Scientist: The target is 5-formyltetrahydrofolate cyclo-ligase from Melissococcus plutonius: MKKDELCILGLENLKRLRQHPTIKATKEAAIYSAFFASDYWREAQIIGAIRPLPFEFNMTRLFEEAFKVRKIIALPKVMREKQLIFHEVVSDSAFEKNSLGIEEPKSSNLWIPKEKLDLIIVPGIIFNLSGFRIGFGGGYYDRFLKNYSGKTCSFVFNEQIFENWQPEIFDQPVQKLFIDKLGGKNE

The starting minibinder is: MFFFESSEEDDERLFSLLKALIKYPSGNMSLSELKKVFKENRDLEEFYKRMLYAFGQEDLIDEII

Structure prediction before any mutation:
């Protein structure tokens, strides 16, 4: 099956999961339980995260727990030549609209250099078990991660796992996938 | 709020926009077809602009809008 077809199947799975919010929340709780028990959470002080779309993994609990223990959350801003930079954000008021009307972190927010990010949570539509992914800025993250020496992980629903595809030669895998248990499919 | 919000009634349209953004770069959708999908969903402007950014297609915003 072609990569775009697999990606559409993964997107359809995410759409279905969003239509069953109790099941989605149960899967998210399992992923968070594993993440908060991990050295990825324990050792990170400055975390690069994402501003998710409604059908993506719900990041609310991550932000709440990070703020509670005074870890820093940084969110990406797209720059020229498809580069990302990360800015610390502390509230929704930390955003502004650019000349195209798109909300991005304010330029006045504290800029976080790449080498200061202890952990980056990387988005995707589909993943394989080797940690490669497709979708949602994968090219931006693959470029950004090329010279990044910190830790990487992703929060992944089992419905996003597809093995029958090959990554491109320059793609960068994430180091850890936090995946919900397969037993959740009977809920 | 750090997150996009949408109603469930808008979900089908949001997924149509996302499918278009997968198909266009892979050559399975023409630019004309892409413009039609976004034109039919202009009331979701905030979402489709953010989607165009997420897929590295920000140059299309002026052509589609």
């Amino acid at each position: 099956m072609k990569k775009d077809e697999l990606c559409i199947l993964g997107l359809e799975n995410l759409k279905r999961l969003r239509q069953h919010p109790t099941i989605k929340a149960t899967k998210e709780a399992a992923i968070y339980s594993a993440f908060f028990a991990s050295d990825y959470w324990r050792e990170a002080q400055i975390i690069g995260a994402i501003r998710p779309l409604p059908f993506e993994f719900n990041m609310t609990r991550l932000f709440e727990e990070a703020f509670k223990v005074r870890k820093i959350i940084a969110l990406p801003k797209v720059m020229r030549e498809k580069q990302l930079i990360f800015h610390e954000v502390v509230s929704d008021s930390a955003f502004e609209k650019n000349s195209l009307g798109i909300e991005e972190p304010k330029s006045s927010n504290l800029w976080i250099p790449k080498e200061k990010l202890d952990l980056i949570i990387v988005p995707g539509i589909i993943f394989n078990l080797s940690g490669f992914r497709i979708g949602f800025g994968g090219g931006y993250y693959d470029r950004f991660l090329k010279n990044y020496s910190g830790k990487t992980c992703s929060f992944v629903f089992n419905e996003q796992i597809f093995e029958n595809w090959q990554p491109e030669i320059f793609d960068q895998p994430v180091q850890k996938l936090f995946i919900d248990k397969l037993g959740g499919k009977n809920e | 709020m750090f997150f996009f919000e949408s109603s469930e009634e808008d979900d089908e349209r949001l997924f149509s926009l996302l499918k278009a953004l997968i198909k266009y770069p892979s050559g399975n959708m023409s630019l004309s077809e892409l413009k039609k999908v976004f034109k039919e969903n202009r009331d979701l402007e905030e979402f489709y602009k953010r989607m165009l950014y997420a897929f590295g297609q920000e140059d299309l915003i002026d052509e589609i809008i």

All structures and binding effects here are computed, not measured.

With I22K, R50L and F55I as the first trial, would the binder hold the target more firmly?

Colleague: No, far less firmly, the prediction says, so the starting design remains our reference. Binder I22 rests against target D4, C7, I8 and I125, R50 hydrogen-bonds to target R51's backbone, and binder F55 meets target F136. Lysine may suit that largely nonpolar first patch poorly, but the variant has no reliable pose, and no swap can be blamed alone.

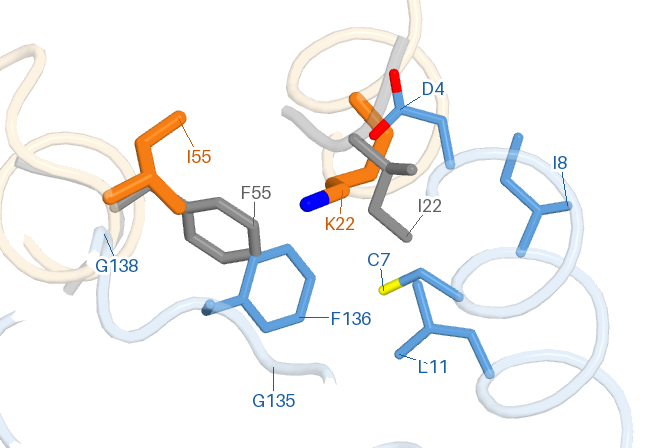
I22K and F55I near target C7, I8 and F136, with old side chains gray, new ones orange and target residues blue. In every panel, a dashed line is a polar contact in that particular model; the text counts only contacts that most of the models share.

Scientist: Is R50V a favourable swap?

Colleague: It is predicted to be neutral and isn't kept. Valine gives up the hydrogen bond to target R51's backbone but also removes a positive charge beside that arginine, so the effects may cancel.

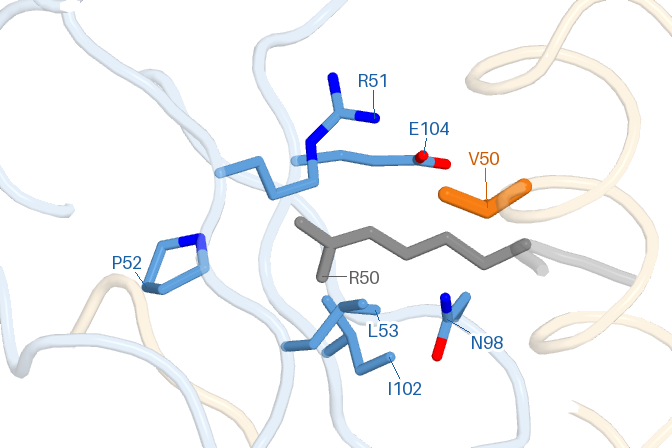
R50V near target R51, L53 and I102.

Scientist: Following N28K, how does the binder compare with the reference?

Colleague: It is predicted to bind better and becomes the reference. The loop asparagine hydrogen-bonds to target D4, whereas lysine forms salt bridges with both D4 and E5, and the pose shifts. A long, positive side chain probably suits this acidic stretch of helix.

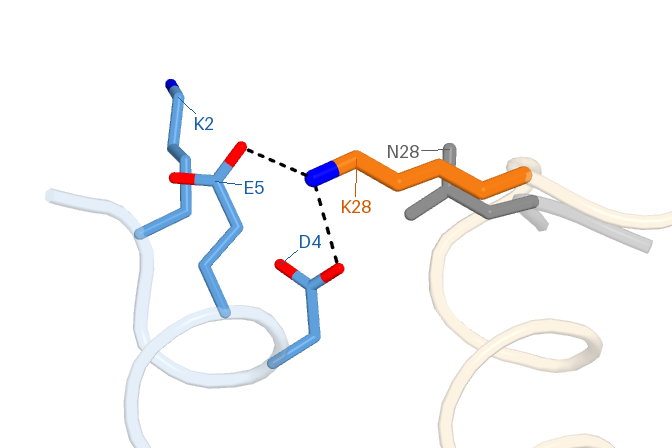
N28K near target D4 and E5.

Scientist: Do F15I, L18Y and K28F reduce affinity?

Colleague: Yes, predicted affinity falls sharply. In the reference, binder F15 and L18 cover target L11 and F55. Reshaping that hydrophobic pair while removing the lysine's charge could disrupt both patches, though no dependable pose emerges to show it.

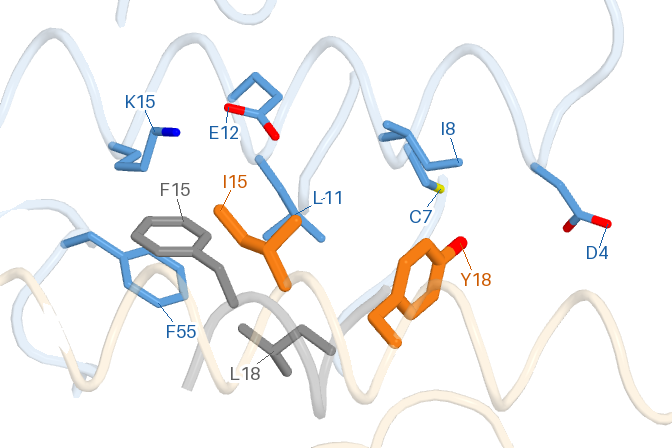
F15I and L18Y near target L11, K15 and F55.

Scientist: Tell me if L14Y, K19R and A54V compromise binding.

Colleague: Yes, modelled binding is weaker. Tyrosine loses binder L14's contact with target P54 and F55. Arginine keeps the salt bridge to target E12 but sits near the target's positive K15. Valine trades a backbone hydrogen bond with target G137 for contact with F136. The pose also shifts, further blurring the cause.

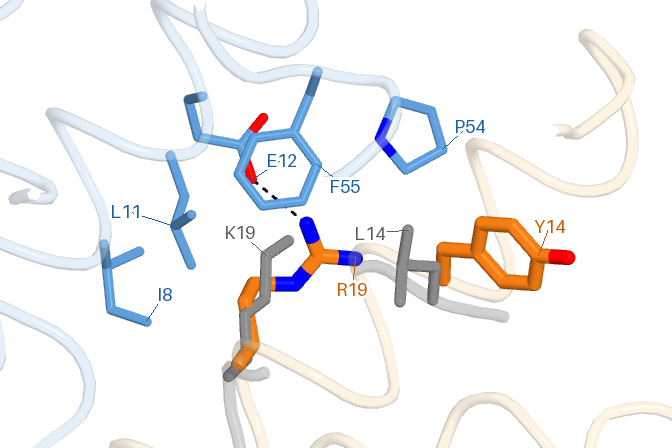
K19R and L14Y near target E12, P54 and F55.

Scientist: Would E12W, K19W and S26N give a firmer hold?

Colleague: No, a far weaker one is predicted, with no trustworthy pose. Binder E12 and K19 pair with target K15 and E12 respectively, and binder S26 touches target D4. Bulky, uncharged tryptophans cannot make those salt bridges, which plausibly contributes.

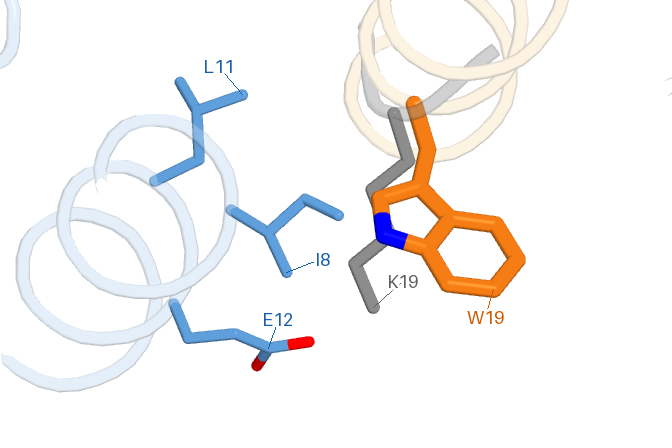
K19W near target I8, L11 and E12.

Scientist: Are M1S, S6V and R50Y favourable together?

Colleague: Yes, they are predicted to help, and all enter the reference. Positions 1 and 6 previously lack steady contacts. Now S1 makes backbone hydrogen bonds to target R51 and E103, while V6 makes one to target R18 and leans on P54. Tyrosine replaces a loosely engaged arginine and lies against the target's nonpolar L53 and I102. In the shifted pose, binder F2 also reaches target F63, F67 and L75. Any of these could contribute.

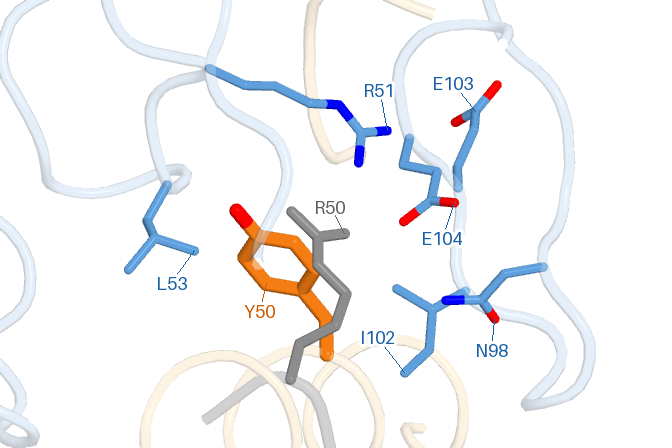
R50Y near target R51, L53 and I102.

Scientist: How does the binder compare after F3Y, E12D and K19R?

Colleague: It is expected to bind comparably, so the reference stands. Tyrosine keeps the ring's contacts and adds hydrogen bonds to target T60 and R51. Aspartate preserves the bridge to target K15, while arginine loses the one to target E12. Gains and losses may balance.

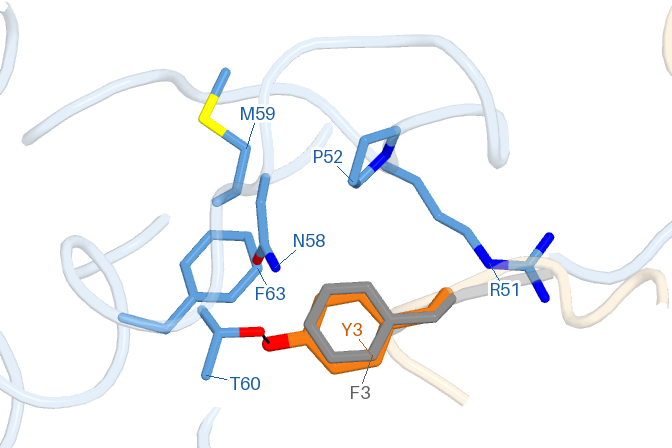
F3Y near target P52, T60 and F63.

Scientist: Do E8M, E12S and Y53D lower affinity?

Colleague: Yes, computed affinity drops. Methionine gains contact with target R18, but serine loses the bridge to target K15. Binder Y53 lies against target V78, L100 and I102 and hydrogen-bonds to V78 and E104. Of those, aspartate retains only I102, adding a backbone bond to target Y140. A small acid seems ill suited to this largely nonpolar patch, though it isn't tested alone.

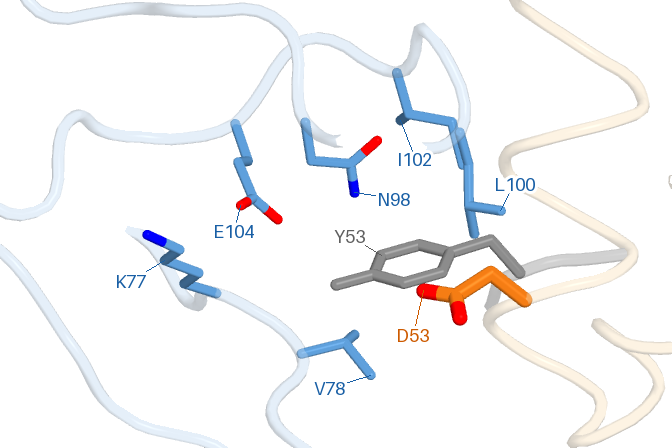
Y53D near target V78, L100, I102 and E104.

Scientist: Tell me whether V6I, S26N and K49E harm binding.

Colleague: Yes, severely, in the prediction. Isoleucine still meets target P54 but loses the backbone bond to R18, while asparagine stays against target D4. Glutamate cannot donate lysine's hydrogen bond to target L100's backbone. Binder S1 and F2 lose backbone bonds too, so the damage may be cumulative.

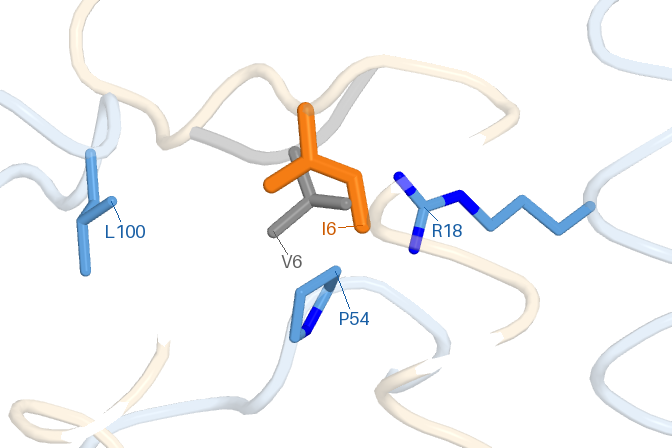
V6I near target R18 and P54.

Scientist: With K19R alone, would the binder hold on more firmly?

Colleague: No, its predicted hold is about the same, and lysine stays. Either residue touches target I8 and pairs with target E12, so both positive side chains seem adequate, despite arginine's closeness to target K15.

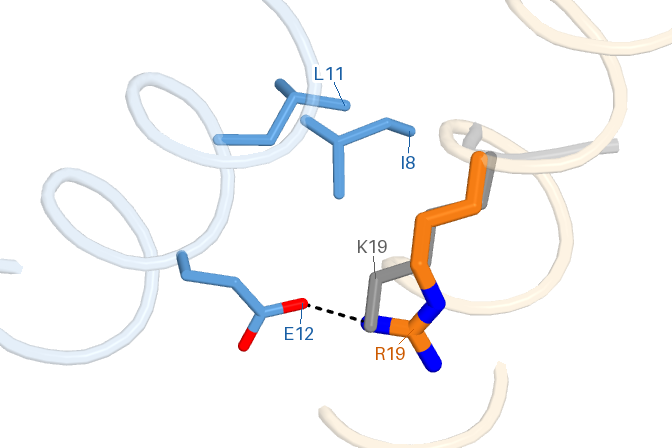
K19R near target I8, L11 and E12.

Scientist: Is L14Q favourable?

Colleague: No, it is computed to be unfavourable. Leucine only grazes target R18 in this reference, and glutamine has no stable partner, so local contacts don't explain it. Elsewhere, contacts rearrange, with binder S1 and F2 losing bonds to target E103 and D92.

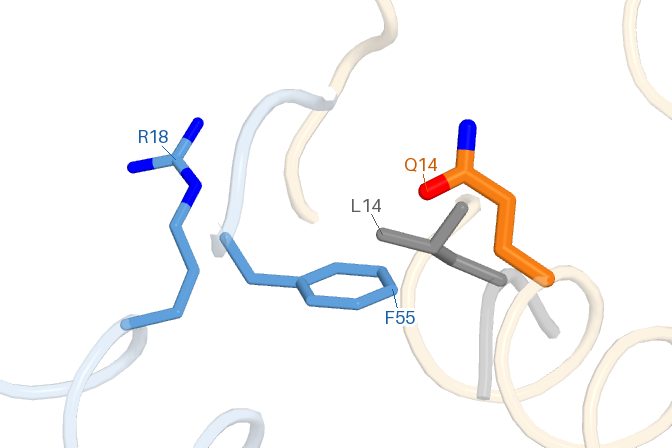
L14Q near target R18 and F55.

Scientist: Following F4E, V6K and E58V, how does binding compare?

Colleague: It is predicted to be worse than the reference. Glutamate loses binder F4's packing against target R51, L53 and P54. Lysine gives up valine's hold on target P54 and its bond to R18, and the new V58 hardly engages. Charges may be poor replacements beside this nonpolar part of the target loop.

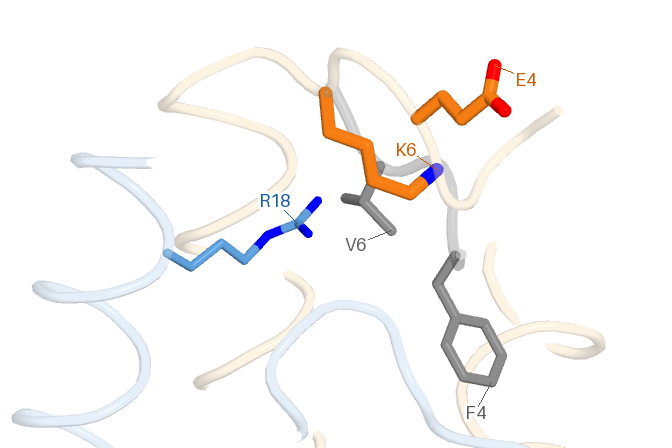
F4E and V6K near target R18, with the old binder overlaid on the new pose.

Scientist: Do S1M, K19R and K28N reduce affinity?

Colleague: Yes, modelled affinity decreases. Methionine touches target D92 but loses the bonds to R51 and E103. Asparagine replaces the salt bridges to target D4 and E5 with a hydrogen bond to D4. Since K19R alone is neutral and N28K helps, the reversions are the likelier causes.

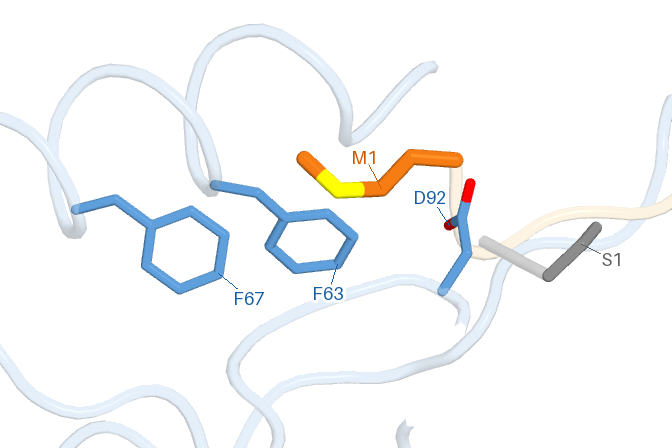
S1M near target F63, F67 and D92, with the old binder overlaid on the new pose.

Scientist: Tell me if F3N compromises binding.

Colleague: No, predicted binding is intact, though the reference is unchanged. Phenylalanine sits against target P52, T60 and F63, while asparagine merely brushes that area. The ring appears dispensable despite its contacts.

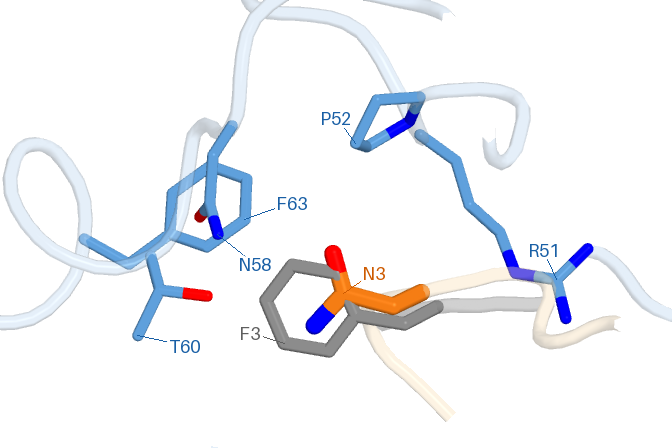
F3N near target P52, T60 and F63.

Scientist: Would S1T, E46V and Y50F tighten the hold?

Colleague: No, they are predicted to loosen it. Threonine's backbone bonds to target R51 and D92 instead of R51 and E103. Valine scarcely reaches target G101, and phenylalanine keeps target I102 but loses L53. Binder K49 also loses its bond to target L100. This trial cannot separate those effects.

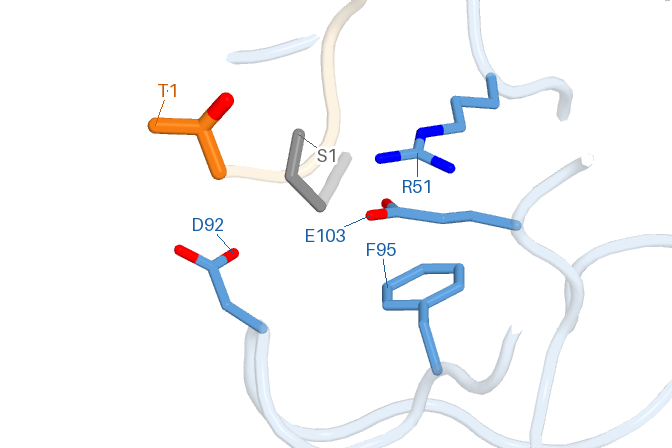
S1T near target R51, D92 and E103.

Scientist: Is E46V favourable by itself?

Colleague: No, the prediction is unfavourable. Removing a negative charge near target E103 might sound helpful, but valine only skims target G101. Binder F2 and F3 lose contacts with target L75, D92 and F63, so the cost may be indirect; local contacts don't account for it.

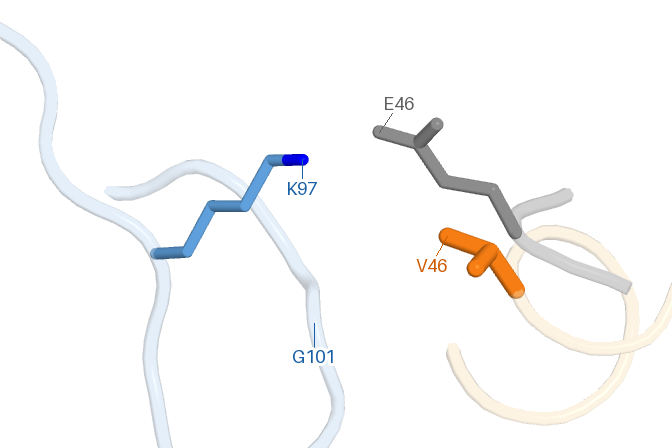
E46V near target K97 and G101.

Scientist: After F3N, F15L and A54R, how does the binder compare with the reference?

Colleague: It is predicted to bind better, and the swaps are kept. Asparagine hydrogen-bonds to target T60, and leucine preserves contact with target L11, K15 and F55. Where alanine only grazes target Y140, arginine extends along target I50, L53 and F136, hydrogen-bonds to R51's backbone and forms a salt bridge with E56. Its nonpolar stem and charged tip plausibly suit that site, although no trial isolates it.

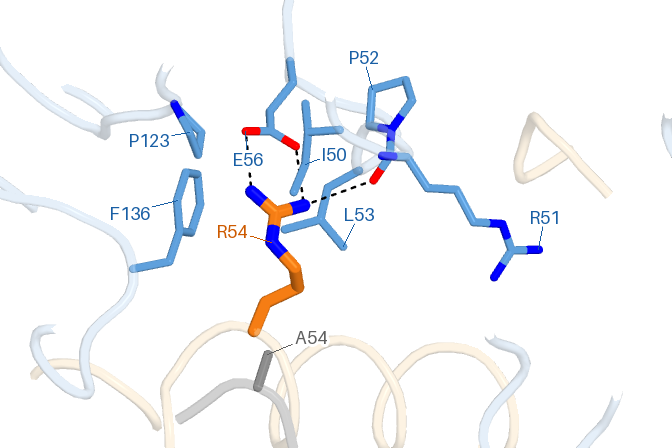
A54R near target I50, R51, L53, E56 and F136.

Scientist: Which design is best overall?

Colleague: That last one, predicted to bind far better than the start. It carries M1S, F3N, S6V, F15L, N28K, R50Y and A54R: SFNFEVSEEDDERLLSLLKALIKYPSGKMSLSELKKVFKENRDLEEFYKYMLYRFGQEDLIDEII

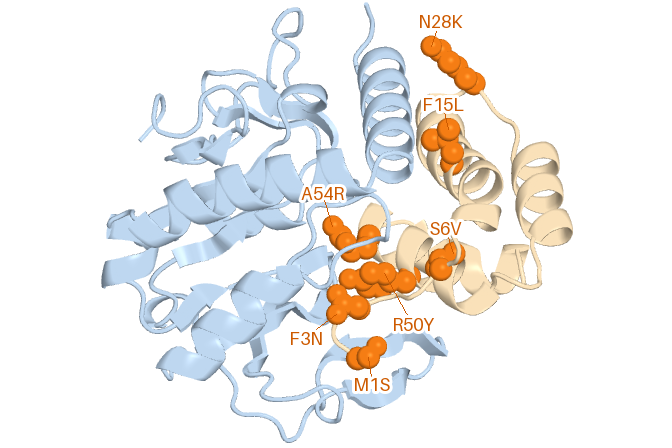
The final complex, with the target pale blue, the binder pale orange and side chains that differ from the start as orange spheres.

Scientist: What does this target want from a binder?

Colleague: The predictions favour a nonpolar face at binder positions 15, 18 and 22 against target I8, L11 and F55. Complementary charges flank it: acids at binder 11 and 12 for target R18 and K15, a base at 19 for target E12, and lysine at 28 for target D4 and E5, the only gain shown by a single swap.

On the binder's third helix, they favour tyrosines at 50 and 53 against target L53, V78 and I102, and arginine at 54 reaching target E56. In its opening loop, they favour serine at 1, phenylalanines at 2 and 4, and valine at 6, while position 3 is tolerant. Much of this rests on grouped swaps or modelled contacts alone.

They argue against putting charges at the nonpolar contacts, removing the flanking salt bridges, or assuming binder L14 and E46 are free to change because their contacts look slight or unfavourable.